Scientist: The target is ribosomal RNA large subunit methyltransferase H from an unclassified Candidatus Peregrinibacteria, possibly just one domain of it: MFKITLIVVGKIKKDYENLEKEFTKRIKSFADLQTIEIPEGKTNDKERNKVIEGERILTSLPNGDNAPIFITLDEHGQELNSIAFANLLNNEKNFGKGKILFVIGGPYGLSSSILNQAKMKLSLSKMTFTHQMARLFFLEQLYRAFTIIEKKTYHY

The starting binder is a nanobody: QVQLVESGGGSVQPGGSLRLSCVVSGYTFSNYMFGWFRQVPGKGLEWVSGIVWGTTLTYYADSVKGRFTISQDNAKNTVYLQMNSLKPEDTAMYYCAANDLNYYYPPSYSYWGKGTQVTVSS

The predicted pose of the binder on its target:
């Protein structure tokens, strides 16, 4: 079973909650999806909040030789179209450990210590999104990638 | 149009090391996976290692894990295969190949170099 861990900072807004649940449910028909919510930093200092959130993320990361590959969402990261994203997931299944960990930061993004540990930085778009919208768009794209994988596997 | 040129092959004694290079030109996308394949005459092509360009996502066949390391230098448009603790069974023609992740599912390596020979013998 393909295993995905999604680390997110903060709770989803109520207005987005039903959509998040819907895409999460759909993804779970294809993969073993686990979501870990990290509390947001609550100081008045944006940079300190990023550091606090980064430390909480680091505490949640698995260690050792069986740890999943670690990918961050970052607006300055590498952009993939939907086929390339499906290929990325399938490469991990076929040539890797079949385990992927995605990290989505809070309102101010991810600390440099987190970004420097990632095997890849993934960008959804050159445009800036709120972390809440980025989280929702990512779930839709993850579901879409699985629909590509399942159809390509069936057709050859 | 992507073009791949391998170099760095040669003869070495068992236990020795070689570093293969694959210089990439005509590159227009950041979403490529590069691979090293090898072939012993009269046998099929064997996948050895892969790397997603611009990342540290790397993959290895079980037969080479711990001995071979794939890497890249983006400034030089070059993919490397560092081969340590070489064995006679590593003797093969080694090919660099590229797969454009944007266009195909399942992925297909569409671009190939001409290969570089590695010979491990006493």
């Amino acid at each position: 079973m393909f295993k995905i861990t999604l680390i997110v900072v903060g709770k989803i807004k109520k207005d987005y909650e039903n959509l998040e649940k819907e895409f999460t449910k759909r993804i779970k028909s294809f993969a073993d999806l686990q979501t870990i919510e990290i509390p947001e930093g609550k100081t008045n200092d944006k940079e300190r909040n990023k550091v606090i959130e980064g430390e909480r993320i680091l505490t949640s990361l698995p260690n050792g030789d069986n740890a999943p590959i670690f990918i961050t969402l970052d607006e300055h990261g590498q952009e993939l179209n939907s086929i390339a994203f499906a290929n990325l997931l399938n490469n991990e299944k076929n040539f890797g450990k079949g385990k992927i960990l995605f990290v989505i930061g809070g309102p101010y993004g991810l600390s440099s210590s987190i970004l420097n540990q990632a095997k890849m930085k993934l960008s959804l778009s050159k445009m800036t999104f709120t972390h809440q919208m980025a989280r929702l768009f990512f779930l839709e794209q993850l579901y879409r990638a699985f629909t590509i994988i399942e159809k390509k596997t069936y057709h050859y | 149009q992507v073009q791949l040129v391998e170099s760095g092959g040669g003869s070495v004694q068992p236990g020795g090391s070689l570093r293969l290079s694959c210089v990439v030109s005509g590159y227009t996308f950041s979403n490529y996976m590069f691979g090293w394949f090898r072939q012993v005459p009269g046998k099929g092509l064997e996948w050895v290692s892969g790397i997603v360009w611009g990342t540290t996502l790397t993959y290895y066949a079980d037969s080479v894990k711990g001995r071979f390391t794939i890497s890249q230098d983006n400034a030089k448009n070059t993919v490397y295969l560092q081969m340590n603790s070489l064995k006679p069974e590593d003797t093969a023609m080694y090919y660099c190949a590229a797969n454009d992740l944007n266009y195909y599912y399942p992925p297909s390596y569409s671009y190939w170099g001409k290969g570089t020979q590695v010979t491990v013998s006493s």

Numbering each chain sequentially, with no antibody scheme, how does it sit?

Colleague: CDR3 lies along a target helix, with binder Leu101 against Ala84 and Asn87, and binder Tyr105 reaching Ala86, Asn90, Ile148 and Ile149. CDR2 meets target Ile69, Lys119, Met120 and Glu92, while CDR1 touches the target loop around Gln78. Framework Trp47 rests on target Phe95. The structures and every effect we discuss come from comparing computer predictions, and none is measured.

Scientist: The first round is N99Q, in CDR3. What happens?

Colleague: Computed binding goes up, making this the baseline. Asn99 has no stable contact, whereas glutamine, one methylene longer, hydrogen-bonds to target Asn91. The extra reach probably explains the gain. Binder Met33 and Val52 also settle against target Phe95 and Leu88, although binder Asn102 loses some contact with target Asn81.

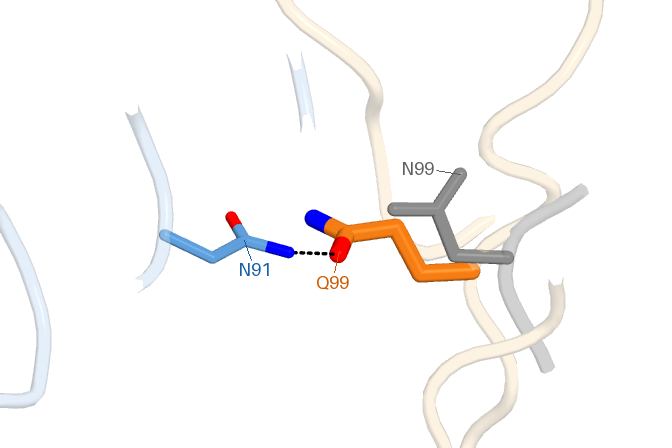
N99Q beside target Asn91, with the old side chain gray, the new one orange and target residues blue. Here and below, any dashes link polar atoms that lie close in one sampled model; the text counts only contacts that most of the models share.

Scientist: What about N31Y+P106N, in CDR1 and CDR3?

Colleague: Predicted affinity is lower, so both are dropped. Tyr31 adds packing on target Met120 but gives up asparagine's hydrogen bond to Gln78. Asn106 hydrogen-bonds to target Asn87 and Asn90, which proline only grazes. Meanwhile, binder Met33 and Val52 lose their packing. Neither mutation can be blamed separately.

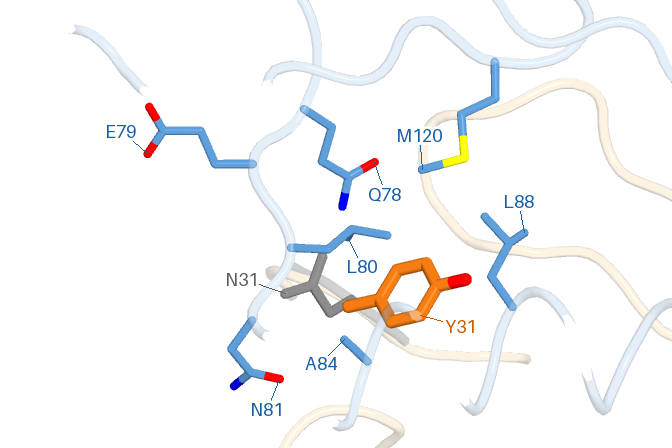
N31Y among target Gln78, Glu79, Leu80, Ala84 and Met120.

Scientist: And L57I, in CDR2?

Colleague: It raises computed binding and joins N99Q in the baseline. Both isomers lie against target Ile69, Lys119 and Met120, so the contacts don't explain the gain. Isoleucine's branch nearer the backbone may fit this largely nonpolar patch better.

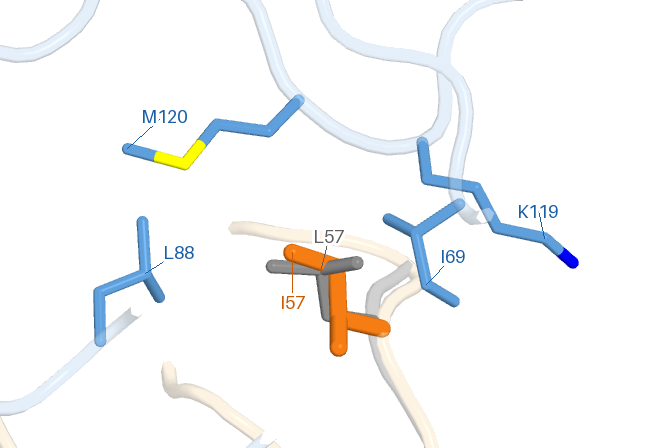
L57I with target Ile69, Leu88, Lys119 and Met120.

Scientist: How does Y59F, also in CDR2, fare?

Colleague: Computed binding goes down sharply, and tyrosine stays. Phenylalanine still packs against target Glu92, Phe95 and Gly96, and adds Asn91, but has no hydroxyl to hydrogen-bond with Glu92. Binder Met33, Val52 and Tyr105 lose some packing too. The hydroxyl appears to supply something the ring alone cannot.

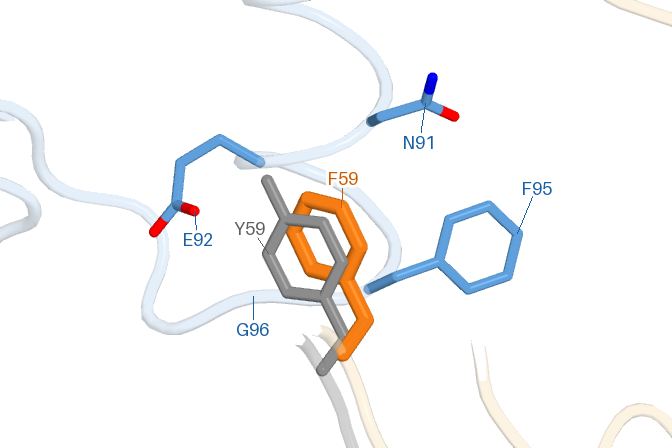
Y59F beside target Asn91, Glu92, Phe95 and Gly96.

Scientist: What does L101T do in CDR3?

Colleague: Predicted affinity is far lower, so the baseline stands. Leu101 packs on target Ala84 and Asn87 and hydrogen-bonds to both through its backbone. Threonine loses all that and only brushes target Ile83. Binder Tyr104 finds new packing, but a short, polar side chain seems unable to seat the loop as leucine does.

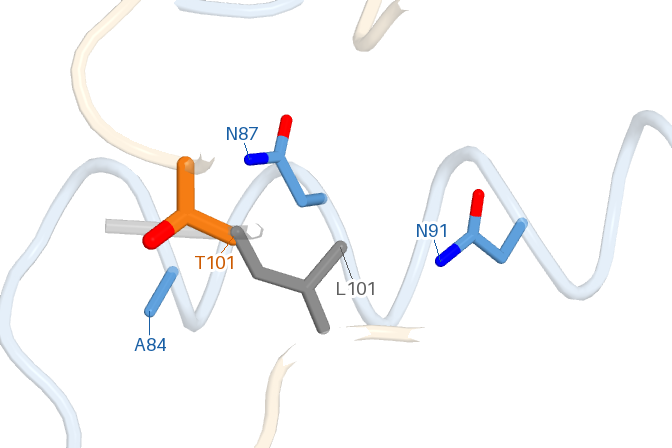
L101T with target Ala84, Asn87 and Asn91.

Scientist: Suppose the round is V52M+L101W, in CDR2 and CDR3.

Colleague: Computed binding falls steeply, and neither is kept. Met52 touches target Leu88 just as valine does, but Trp101 has no lasting target contact, and binder Asn102 loses its backbone hydrogen bond to target Asn81. The indole may be too bulky for leucine's place, though the pairing leaves that uncertain.

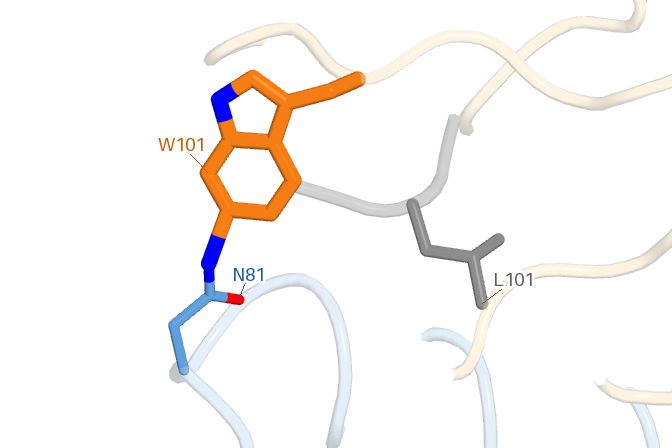
L101W near target Asn81, with the old binder overlaid on the new pose.

Scientist: And L101M?

Colleague: Predicted affinity is about the same, so leucine remains. Methionine preserves the packing and backbone hydrogen bonds with target Ala84 and Asn87. It also reaches target Leu88, while binder Val52 lets go of that residue. A flexible hydrophobic side chain of roughly leucine's size seems to be what fits here.

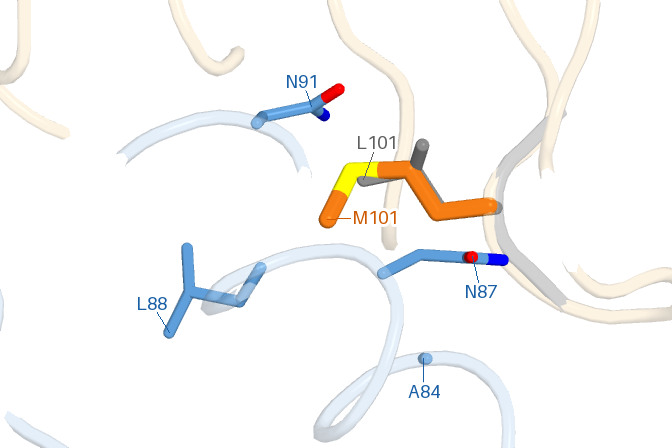
L101M against target Ala84, Asn87, Leu88 and Asn91.

Scientist: What comes of Y103D, further along CDR3?

Colleague: Computed binding hardly moves, and the baseline is unchanged. Tyrosine and aspartate both just skim target Ile83, with small packing gains and losses elsewhere. Tolerating a switch from an aromatic ring to a small acid suggests this side chain does little at the interface.

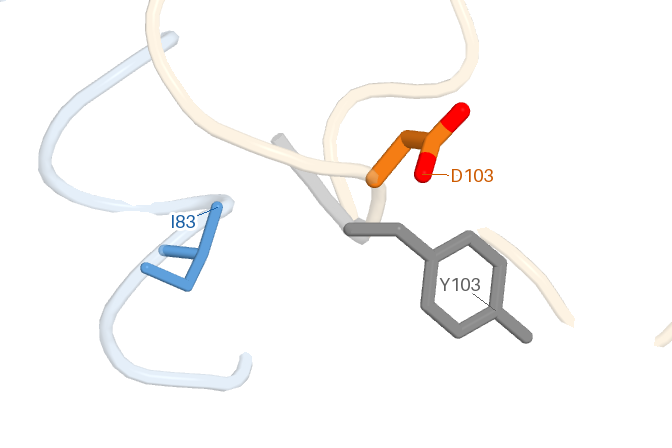
Y103D near target Ile83.

Scientist: Next is Y59Q+L101F, in CDR2 and CDR3.

Colleague: Predicted affinity is much lower, and the pair is discarded. The complex has no reliable predicted arrangement, so I can't describe new contacts. The mutations remove both the tyrosine that bonds to target Glu92 and the leucine seated on target Ala84 and Asn87. Either could be responsible, or both.

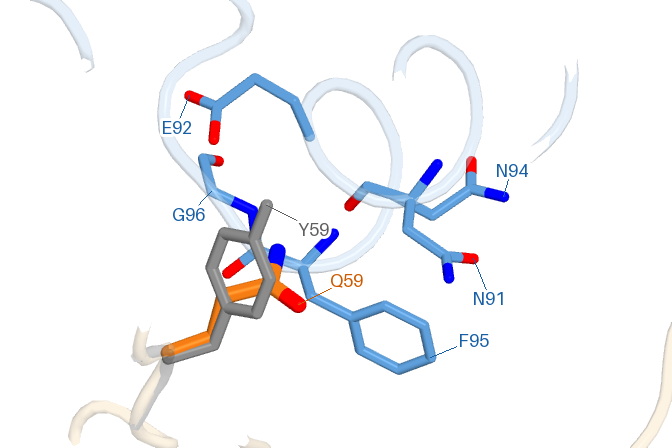
Y59Q near target Asn91, Glu92, Phe95 and Gly96, with the variant overlaid on the earlier design's pose.

Scientist: Where does N102R, in CDR3, leave us?

Colleague: With lower predicted affinity and the same baseline. Arginine keeps the backbone hydrogen bond to target Asn81 and adds packing there. Elsewhere, though, binder Asn31 and Gln99 lose their hydrogen bonds to target Gln78 and Asn91. Accommodating the long, charged side chain may shift the binder enough to outweigh the local gain.

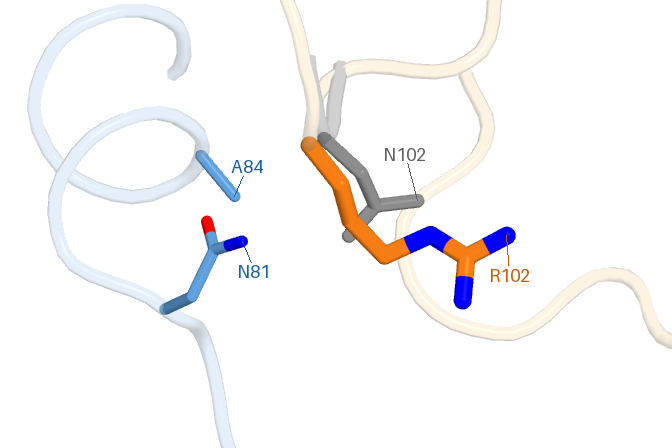
N102R beside target Asn81 and Ala84.

Scientist: How about Y105P, in the same loop?

Colleague: Computed binding goes down, so Tyr105 is retained. Tyrosine spans target Ala86, Asn90, Ile148 and Ile149, offering a broad nonpolar surface and a hydrogen bond to Asn90. Proline keeps none of this, presumably because its small ring cannot reach. Neighboring binder residues rearrange their contacts without making up the loss.

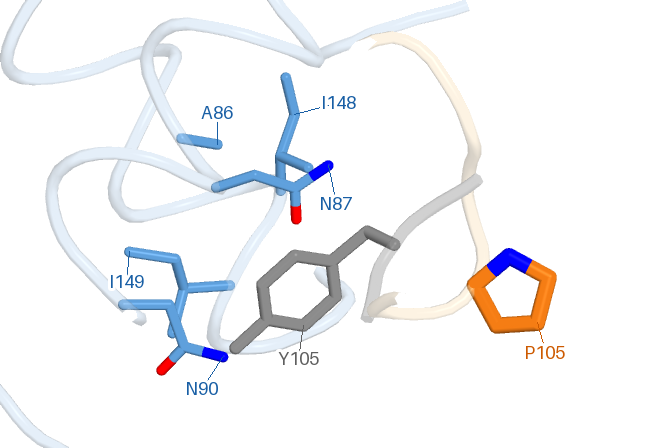
Y105P with target Ala86, Asn87, Asn90, Ile148 and Ile149.

Scientist: And Q99E+Y105D, both in CDR3?

Colleague: A large drop in computed binding rules that pair out. Glu99 loses glutamine's hydrogen bond to target Asn91, and Asp105 makes none of tyrosine's contacts. Glutamate has the same reach but no amide to donate a hydrogen bond, while aspartate is a poor partner for the target's isoleucines. Both plausibly contribute, in unknown shares.

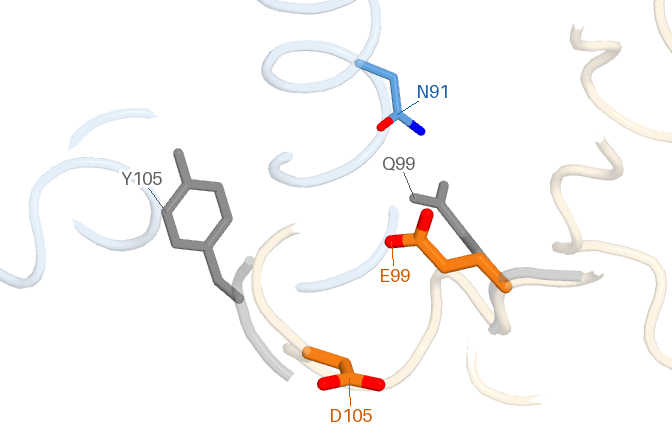
Q99E+Y105D with target Asn91, the old binder overlaid on the new pose.

Scientist: What is the result for L101P?

Colleague: Predicted affinity is far lower, and leucine stays. Like threonine, proline leaves target Ala84 and Asn87 and only grazes Ile83. Binder Asn31 and Asn102 lose hydrogen bonds as well. Proline lacks a backbone NH and restricts the loop, but since threonine fares poorly too, losing leucine's shape may be the common cause.

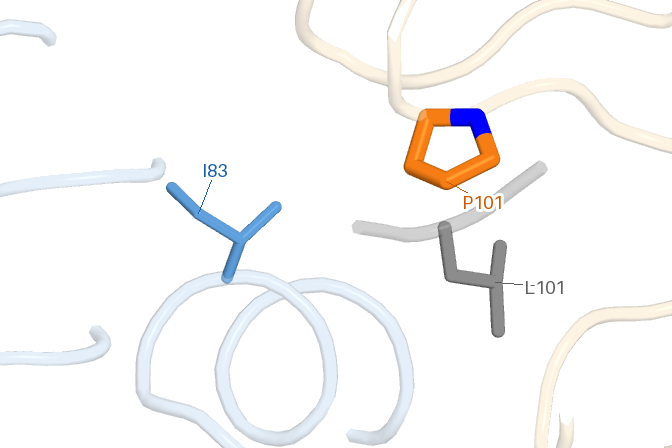
L101P near target Ile83, with the old binder overlaid on the new pose.

Scientist: Then Y104I, again in CDR3?

Colleague: Computed binding is essentially level, and the mutation isn't carried forward. Both residues hydrogen-bond to target Asn87 through the backbone, which probably explains why the ring is dispensable.

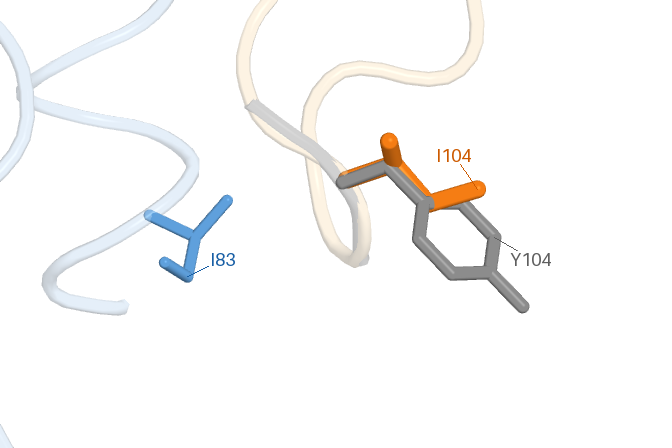
Y104I near target Ile83.

Scientist: What follows from Q99N+P107G, in that loop?

Colleague: Computed binding goes down a long way, so the baseline holds. Returning to Asn99 forfeits the hydrogen bond to target Asn91, and Gly107 loses proline's packing on target Asn87. Binder Tyr105 also comes away from target Ala86 and Asn90. Glycine may loosen a loop that proline braces, but its effect isn't isolated here.

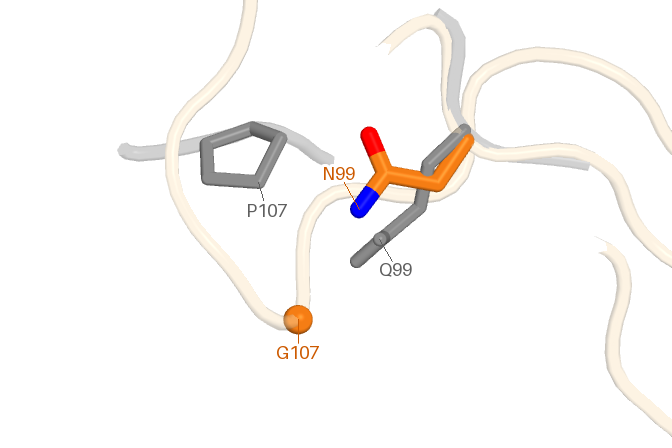
Q99N+P107G, with the old binder overlaid on the new pose and no target residue close enough to draw.

Scientist: And Y103Q+Y109F, also both in CDR3?

Colleague: Predicted affinity is higher, and both enter the baseline. Gln103 only skims target Ile83, as tyrosine does. Phe109 packs against target Phe95, which Tyr109 scarcely reaches, and binder Asn102 gains packing on target Asn81. The closer aromatic contact is an appealing explanation, but neither mutation appears alone, so the credit belongs to the pair.

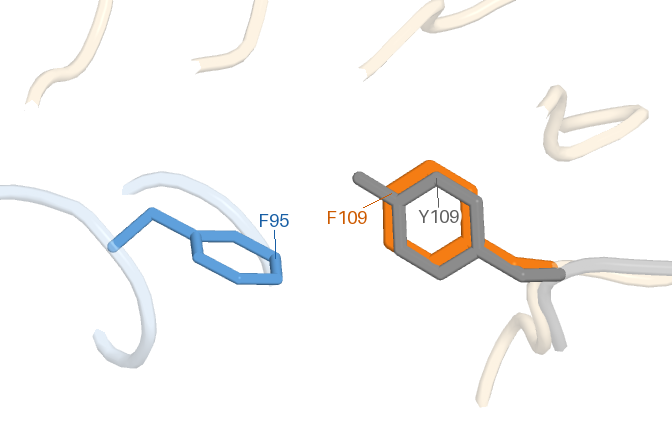
Y109F beside target Phe95.

Scientist: What about P106F, in CDR3?

Colleague: It lowers computed binding and is set aside. Phenylalanine packs on target Asn90, which proline only brushes, but neighboring binder Tyr105 loses its hydrogen bond to Asn90 and its packing on Ala86. The new ring seems to disturb a more useful contact than it makes.

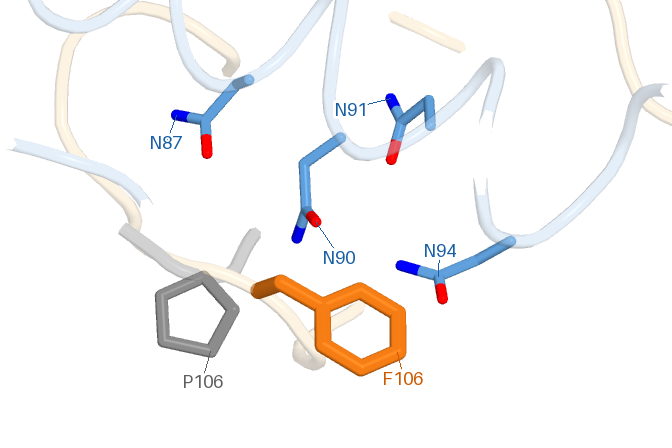
P106F with target Asn87, Asn90, Asn91 and Asn94.

Scientist: And I57N, in CDR2?

Colleague: Predicted affinity is lower, so isoleucine stays. Asparagine still touches target Ile69 but loses Lys119 and Met120. A small polar amide probably covers this patch less well than either leucine or isoleucine.

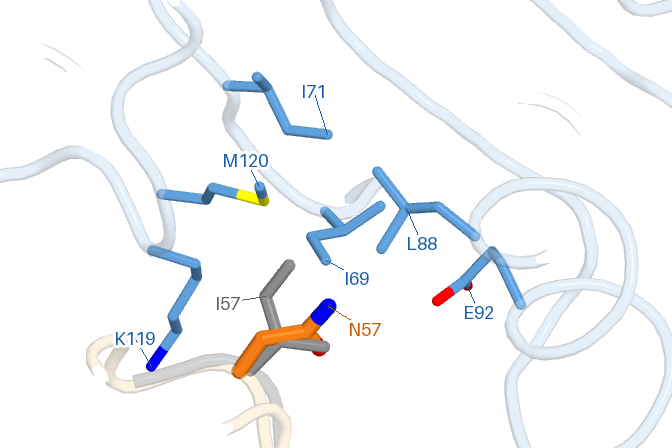
I57N among target Ile69, Ile71, Leu88, Glu92, Lys119 and Met120.

Scientist: Which design comes out best overall?

Colleague: The one carrying L57I+N99Q+Y103Q+Y109F. Its predicted affinity is far higher than the starting design's, and its interface is modelled with confidence. Its sequence is: QVQLVESGGGSVQPGGSLRLSCVVSGYTFSNYMFGWFRQVPGKGLEWVSGIVWGTTITYYADSVKGRFTISQDNAKNTVYLQMNSLKPEDTAMYYCAAQDLNQYYPPSFSYWGKGTQVTVSS

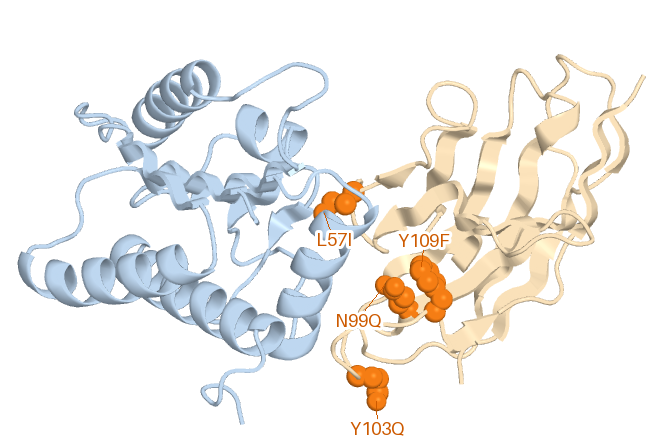
The final complex, with the target pale blue, the binder pale orange and side chains that differ from the start as orange spheres.

Scientist: So what does this target want from a binder?

Colleague: The predictions favor close packing along the target helix from Ala84 to Phe95, with well-placed hydrogen bonds. On the binder, that means leucine or methionine at 101 against target Ala84 and Asn87, and tyrosine at 59 with its hydroxyl available to target Glu92. They also favor glutamine at 99 to reach target Asn91, tyrosine at 105 across target Asn90, Ile148 and Ile149, and isoleucine at 57 on target Ile69, Lys119 and Met120. Phe109 against target Phe95 is favored in combination with Gln103, while binder positions 103 and 104 tolerate quite different side chains.

They argue against threonine or proline at 101, and less conclusively against aromatic rings there. Also disfavored are removing the hydroxyl at 59, losing the ring at 105, and placing a small polar residue at 57. Bulky replacements at 102 or 106 are best avoided too, since their new contacts come with losses elsewhere in the modelled interface.